The surface that this antibody Fv covered on the Sm domain of chicken Enhancer of mRNA-decapping protein 3 combined the target's N-terminal tail with neighbouring strands and loops. It offered exposed backbone and polar side chains for hydrogen bonds, alongside a tryptophan and several aliphatic residues for hydrophobic packing. All structures and binding outcomes described here came from computation, and none was measured in an experiment.

Target sequence: MATDWLGSIVSINCGESLGVYQGRVSAVDQVSQTISLTRPFHNGVKCLVPEVTFRAGDITELKILEIP

Starting antibody: VH: QVQLVQSGAEVKKPGASVKVSCKASGYTSPFYSLNWVRQAPGQGLEWMGDIISGSDYTQYDKKFQGRVTMTRDTSISTAYMELSRLRSDDTAVYYCARNDIIAPSGIAEVVWGQGTTVTVSS VL: DIQMTQSPSFLSASVGDRVTITCRASQGINNKLAWYQQKPEKAPKRLIYAASALQSGVPSRFSGSGSGTEFTLTISSLQPEDFATYYCQQSYSRTATFGQGTKLEIK

Predicted starting complex, target first:
């Protein structure tokens, strides 16, 4: 089974309260149920941290913006 | 829990095409791959390709490139696999399998459809 | 493409035996390896993912180990319901690949 979005640029919607992130997928961890983005943007603004990690329960929608 | 229900058995002649459907019901995840895997009688599992959530992006095994098309209609939660220019060695059970890579339940899961038998005979 | 080779292709064993099945990848795949069990006329069932993570509901007598290119599935004490065909599957690349299978039969 293919399990790997690595290297894609995605938009992750975390709901109205947490907002929308964009970035390049750097990790997908099936054991911890997380996805990580490098060079993340939050609601259109570059994040100060180089990487953010999301738990599956925090994600309401995912869109692929660019395939590697 | 997600359930996958596939369309019924098909009997085809060589040179024809077949289109198998796979309808999802129940809870869904925003981050999954929908895979097609076939198994000829008495043989092993053969991955054919997938379509990933968030786009219509597909990847096919080289063996099927040019003969297979995988699509989905998200409005009715249904995926399709179409195989053209059928040959007798395409006789197999065709499975859809949904890999919920990240699930809100916190548990990685793979769910399989019941399989669709396609028989290609002259 | 990443080729997956299982050994043995066929295994005969008795209830209570410890059974090991190996899977070798043609290149490094980190821990991106799953094990499936398939009984006749049924869809496969995932037992192990990420090389060693046990799928929910799978008995603890099943375990997986390995990384890189060599992986094992172990059944610590074989039960009657464990007679089936076992497949490894890599998920390192976008083009998933199954091993050829190992048929486990009762002796």
């Amino acid at each position: 089974m293919a399990t790997d979005w690595l290297g894609s640029i995605v938009s992750i919607n975390c709901g109205e309260s947490l907002g929308v992130y964009q970035g390049r997928v750097s990790a997908v961890d099936q054991v911890s149920q997380t996805i990580s983005l490098t060079r993340p943007f939050h609601n259109g603004v570059k994040c100060l941290v180089p990487e953010v990690t999301f738990r599956a329960g925090d994600i309401t929608e995912l869109k692929i913006l660019e395939i590697p | 829990q997600v359930q996958l229900v596939q369309s019924g058995a098909e009997v085809k002649k060589p040179g024809a095409s077949v289109k198998v459907s796979c309808k999802a019901s129940g809870y869904t995840s925003p981050f999954y791959s929908l895979n097609w895997v076939r198994q000829a009688p008495g043989q092993g599992l053969e991955w054919m390709g997938d379509i990933i959530s968030g786009s219509d992006y597909t990847q096919y095994d080289k063996k099927f490139q040019g003969r297979v098309t995988m699509t989905r209609d998200t409005s009715i939660s249904t995926a399709y696999m179409e195989l053209s220019r059928l040959r007798s060695d395409d006789t197999a059970v065709y499975y859809c399998a949904r890999n919920d890579i990240i699930a809100p339940s916190g548990i990685a899961e793979v769910v399989w459809g019941q399989g669709t038998t396609v028989t290609v005979s002259s | 493409d990443i080729q997956m080779t299982q050994s043995p292709s066929f295994l005969s064993a008795s209830v209570g035996d410890r059974v090991t099945i190996t899977c070798r990848a043609s290149q490094g795949i980190n821990n991106k390896l799953a094990w499936y069990q398939q009984k006749p006329e049924k869809a496969p069932k995932r037992l192990i993912y990420a090389a060693s993570a046990l799928q929910s509901g799978v008995p603890s007598r099943f375990s997986g180990s390995g990384s890189g290119t060599e992986f094992t599935l172990t059944i610590s004490s074989l039960q009657p319901e464990d007679f089936a065909t076992y497949y490894c599957q890599q998920s390192y690349s976008r083009t998933a690949t199954f091993g050829q299978g190992t048929k486990l039969e009762i002796k």

Residues are numbered sequentially along each chain, without an antibody numbering scheme. Antibody residues are marked heavy or light, and all others belong to the target. Each mutant was made from, and compared with, the best design up to that point, called the parent.

The first mutant combined heavy S33Y and heavy P104K. The serine, in CDR-H1, had hydrogen-bonded to the backbone of A2, while the proline, in CDR-H3, only grazed A56 and G57. The pair was predicted to diminish binding and was dropped. The mutant could not be placed reliably on the target, so crowding of the tail by tyrosine remained only one possible explanation.

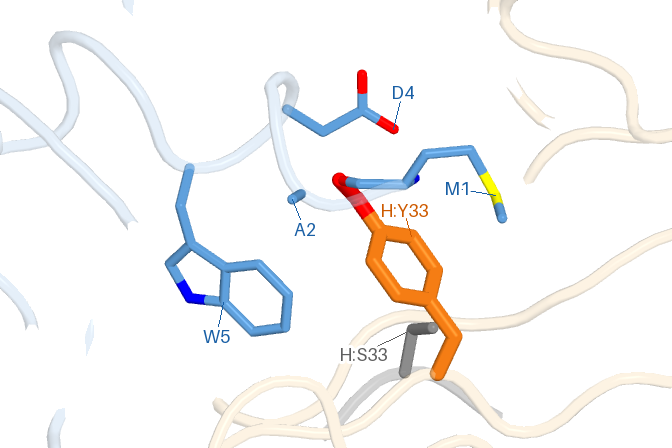
Heavy S33Y is shown with target M1, A2, D4 and W5, with the old side chain gray, the new one orange and target residues blue. The close-ups each come from a single predicted structure, whose polar contacts are dashed; a bond that most other predictions lack is treated as absent in the text.

Heavy I52L and heavy S53E altered adjacent positions in CDR-H2, where the isoleucine had rested against I64 and the serine had brushed W5 and I64. Predicted binding diminished, and the starting design remained the parent. No trustworthy pose emerged to show whether the reshaped hydrophobic side chain or the added charge was responsible.

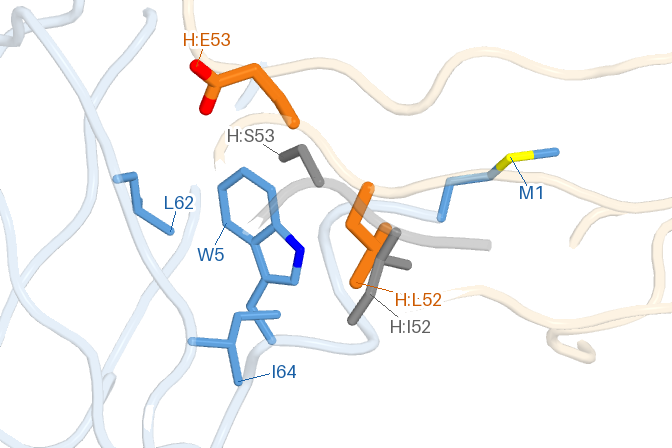
Heavy I52L and S53E appear with target M1, W5, L62 and I64.

Heavy N99D replaced an asparagine at the base of CDR-H3 that had packed against M1. This mutation was predicted to boost binding, and the mutant became the parent. The aspartate hydrogen-bonded to the M1 backbone and heavy W47 joined the packing around M1, although heavy I101 lost contact with Q30. Since aspartate is nearly the same shape as asparagine, the likely advantage was its negative charge, which would suit the positive amino group at the start of the target chain.

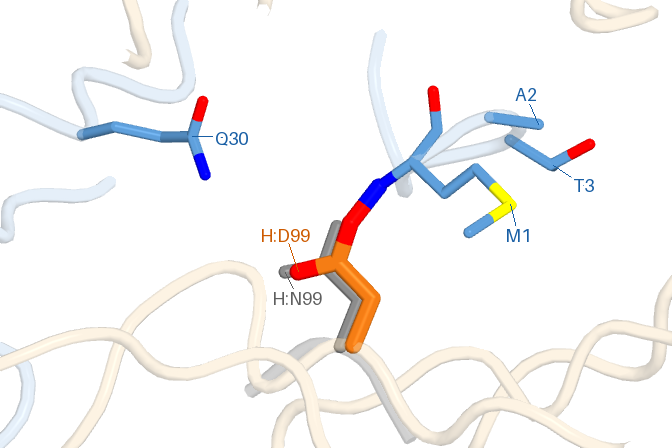
Heavy N99D is drawn with target M1, A2, T3 and Q30.

The next mutant paired heavy A108P in CDR-H3 with light K32R in CDR-L1. The alanine had scarcely reached Q30 and Q33, and the lysine had hydrogen-bonded to the V28 backbone. Together they were predicted to boost binding, and both were carried forward. The proline packed against Q33, while the arginine formed a salt bridge with D4. A stiffer loop and a new charge pairing were both plausible benefits, but this mutant could not separate them.

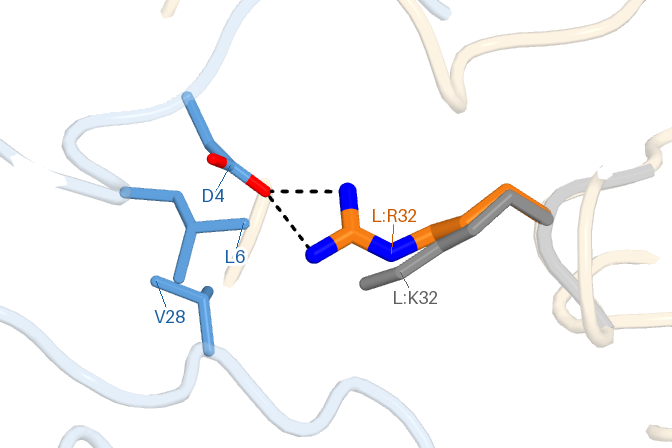
Light K32R is shown with target D4, L6 and V28.

Heavy P108G exchanged the proline lying against Q33 for glycine. It was predicted to diminish binding greatly and was discarded. Glycine kept only a glancing contact with Q33, and the effects spread, with heavy F31 leaving A56 and I59 even as other contacts formed. Losing the ring probably cost both a packing surface and a restraint on the shape of CDR-H3.

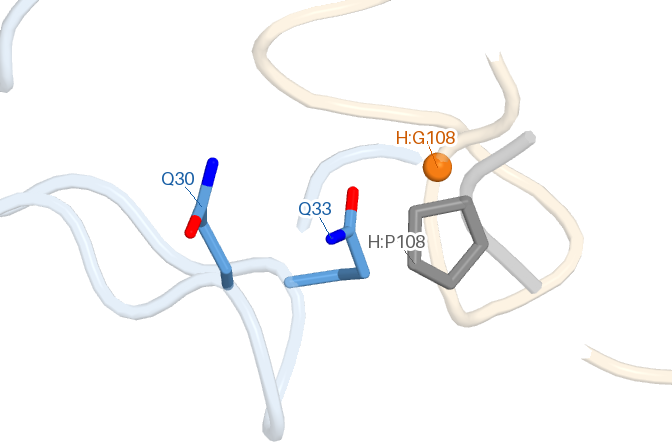
Heavy P108G appears with target Q30 and Q33.

Light R32L put leucine in place of the arginine that paired with D4. Computed binding diminished sharply, so the arginine stayed. The leucine made no salt bridge and merely skimmed T3. This suggested that the position needed a long side chain able to reach the target's polar groups, something a shorter, purely hydrophobic residue could not supply.

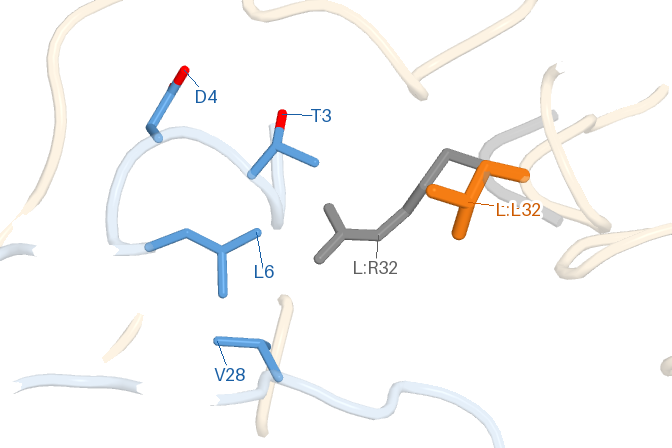
Light R32L is drawn with target T3, D4, L6 and V28.

Heavy I52L was then combined with heavy I101L in CDR-H3. In this parent both isoleucines had packed against D4 and W5, and the backbone of heavy I101 had hydrogen-bonded to Q30. The combination was predicted to diminish binding and was set aside. Heavy L52 lay against I64 instead, whereas heavy L101 kept the old contacts and added a backbone hydrogen bond to Q33. Light R94 lost its backbone bond to T3. Isoleucine's branching may have fitted better around W5, though neither mutation could be blamed individually.

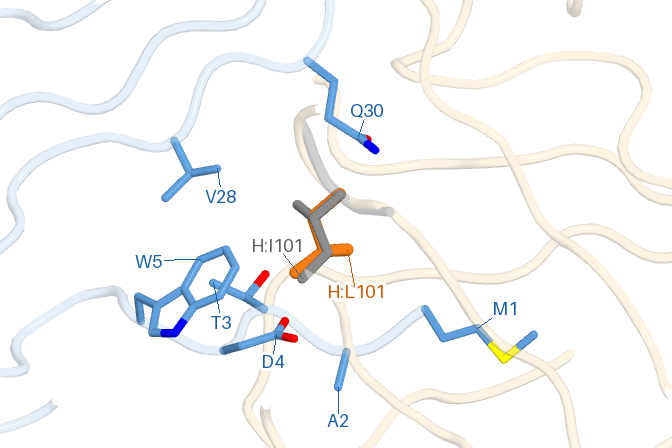
Heavy I101L is shown with target M1 through W5, V28 and Q30.

Heavy Y57V changed a CDR-H2 tyrosine that had leaned on I67. Binding was predicted to stay about the same, and the parent was retained. The valine contacted I64, as did heavy I52, while heavy S53 and heavy G54 lost backbone hydrogen bonds to the target. The new packing may have roughly offset those losses.

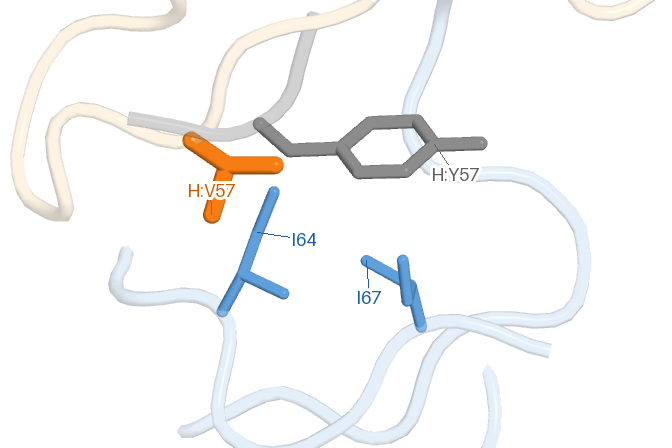
Heavy Y57V appears with target I64 and I67.

Heavy P30T in CDR-H1 came together with light S91G in CDR-L3. The proline had made only faint contact with W5, T60, E61 and L62, and the serine with M1 and A2. These mutations were predicted to boost binding, and both entered the parent. The threonine packed against I59 and E61, while the glycine's backbone hydrogen-bonded to T3, including its backbone. Heavy S33 and heavy N35 also gained hydrogen bonds to the M1 backbone. Glycine may have let the tail settle closer while threonine improved the fit along the strand, but their shares were unresolved.

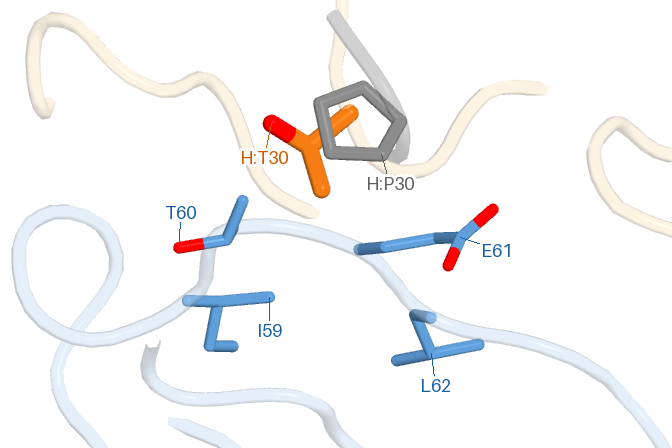
Heavy P30T is drawn with target I59, T60, E61 and L62.

Another mutant carried heavy S53L and heavy I101S. The serine had made no consistent target contact, while the isoleucine had packed against W5 and bonded to Q33 through its backbone. The pair was predicted to diminish binding severely and was not kept. No reliable pose was obtained. Removing hydrophobic cover from W5 was a reasonable suspect, although the added leucine could also have contributed.

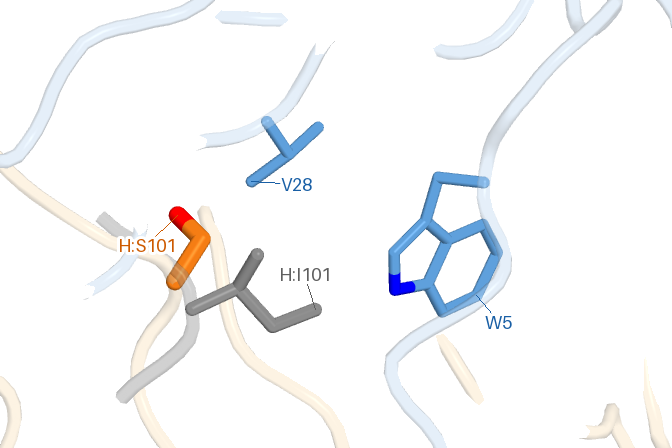
Heavy I101S, laid onto the parent's pose, is shown with target W5 and V28.

Light R32Y and light A96L were tried together. By now the arginine lay against T3 and hydrogen-bonded to the V28 backbone, and the alanine, in CDR-L3, touched M1. Predicted binding diminished greatly, leaving the parent in place. The mutant's position on the target was uncertain. Tyrosine might have failed to reproduce arginine's polar contacts, or leucine might have taken up room needed by M1.

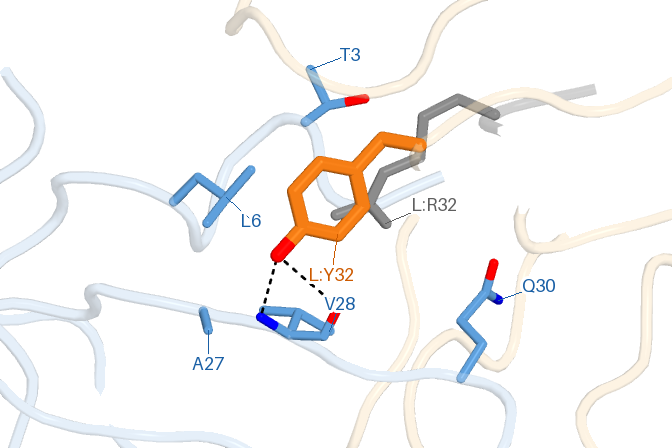
Light R32Y appears with target T3, L6, A27, V28 and Q30.

Heavy I52Y introduced an aromatic ring where isoleucine had contacted W5 and I64. It was predicted to diminish binding, so isoleucine was retained. The tyrosine touched the same residues, although light R94 lost its packing against D4. The local contacts did not explain the outcome, and a poorer fit of the larger ring was only a guess.

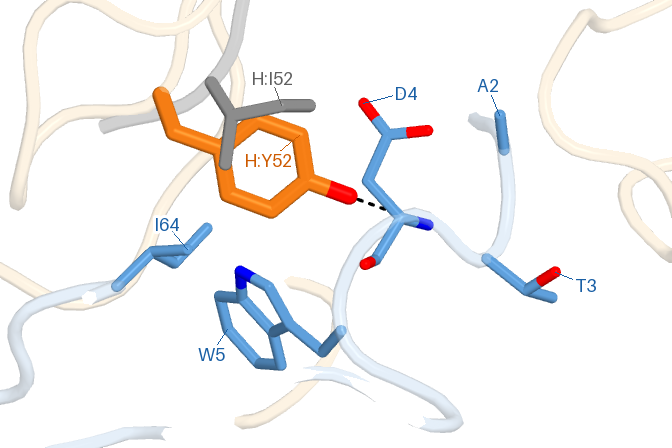
Heavy I52Y is drawn with target A2, T3, D4, W5 and I64.

Light R32L was next paired with light G91S, which restored the starting serine. The arginine had engaged T3 and V28, and the glycine's backbone had hydrogen-bonded to T3. Modelled binding diminished steeply, and neither mutation was adopted. There was no dependable pose to inspect. Because light R32L alone had been very costly in an earlier parent, this result said little about the serine.

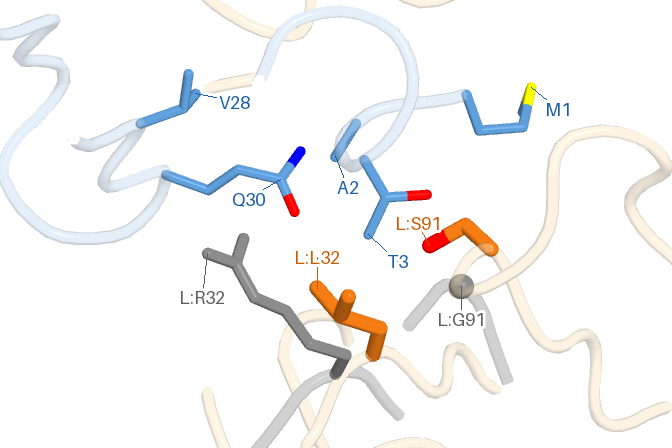
Light G91S and R32L are shown with target M1, A2, T3, V28 and Q30.

Heavy S33R and light Q89D changed residues that had each hydrogen-bonded to the M1 backbone, with the CDR-L3 glutamine also packing against M1. The mutations were predicted to diminish binding and were left behind. The aspartate preserved the glutamine's contacts, while the arginine packed against A2 and bonded to the D4 backbone. Heavy F31 lost W5 and I64, and heavy T30 lost E61. Accommodating arginine may have displaced CDR-H1, though a cost from the new negative charge could not be excluded.

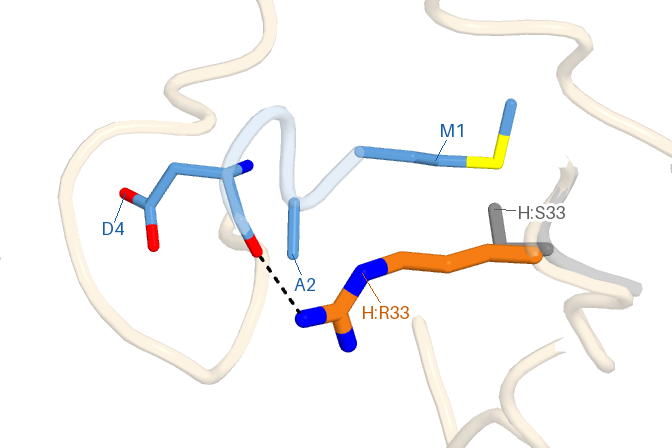
Heavy S33R appears with target M1, A2 and D4.

Heavy D50G removed a CDR-H2 side chain that had only just reached A2. Predicted binding was essentially unchanged, and the parent kept its aspartate. Glycine made no lasting target contact. Heavy S33 and heavy N35 lost their hydrogen bonds to M1, but heavy G54 gained one to I64 and heavy Y57 packed against W5, suggesting a roughly even trade.

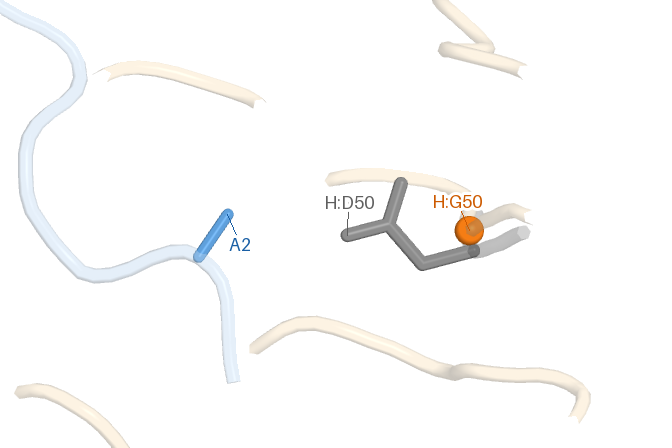
Heavy D50G is drawn with target A2.

Heavy G106D and heavy P108N both fell in CDR-H3, where the glycine had grazed Q33 and A56 and the proline had rested on Q33. They were predicted to diminish binding greatly and were rejected. The aspartate found no stable partner on the target. The asparagine still packed against Q33, but heavy I101 lost its backbone bond to that residue and heavy I102 lost T34. As with heavy P108G, an altered loop shape seemed likely, and here replacing either residue could have caused it.

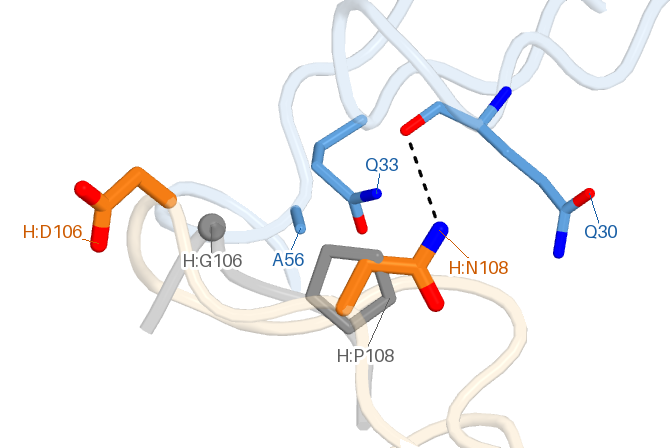
Heavy P108N and G106D are shown with target Q30, Q33 and A56.

Light G91L and light S93V placed hydrophobic side chains in CDR-L3. The glycine had hydrogen-bonded to T3, and the serine had lightly touched A2, T3 and D4. This pair was predicted to diminish binding by a wide margin, and the parent stood. The leucine packed against M1 without the bonds to T3, the valine made no persistent contact, and M1 lost its contacts with heavy V37 and heavy D99. Leucine may have pushed the tail out of position, although its effect was not isolated.

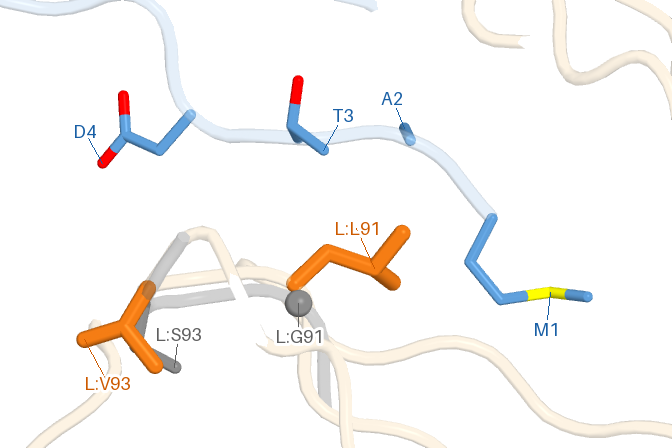
Light G91L and S93V appear with target M1, A2, T3 and D4.

The best design overall carried heavy P30T, N99D and A108P with light K32R and S91G. Together these were predicted to boost binding greatly over the start, and the modelled interface was of moderate confidence.

Final antibody: VH: QVQLVQSGAEVKKPGASVKVSCKASGYTSTFYSLNWVRQAPGQGLEWMGDIISGSDYTQYDKKFQGRVTMTRDTSISTAYMELSRLRSDDTAVYYCARDDIIAPSGIPEVVWGQGTTVTVSS VL: DIQMTQSPSFLSASVGDRVTITCRASQGINNRLAWYQQKPEKAPKRLIYAASALQSGVPSRFSGSGSGTEFTLTISSLQPEDFATYYCQQGYSRTATFGQGTKLEIK

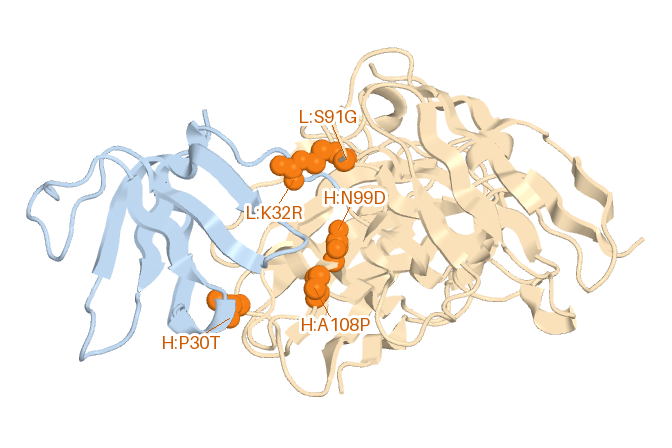
The whole final complex is shown with the target pale blue, the antibody pale orange and the side chains that differ from the start as orange spheres.

The predictions favored a binder that held the target's N-terminal tail between its chains. M1 packed against heavy V37, W47 and W112 and light A96 and F98, while its backbone met polar side chains at heavy S33, N35 and D99 and light Q89. Aspartate was preferred to asparagine at heavy 99. Further along the tail, the favored arrangement had a long, positive arginine at light 32 and a glycine at light 91 whose backbone could approach T3.

Around W5 and the strands, the favored design used hydrophobic side chains at heavy F31, I52 and I101, threonine at heavy 30 beside I59 and E61, and proline at heavy 108 against Q33. Heavy 50 and 57 each tolerated the smaller residue tried. The clearest things to avoid were glycine at heavy 108, leucine at light 32 and tyrosine at heavy 52. Paired mutations argued, less directly, against a small polar residue at heavy 101 and against extra bulk beside the tail at heavy 33, light 91 and light 96.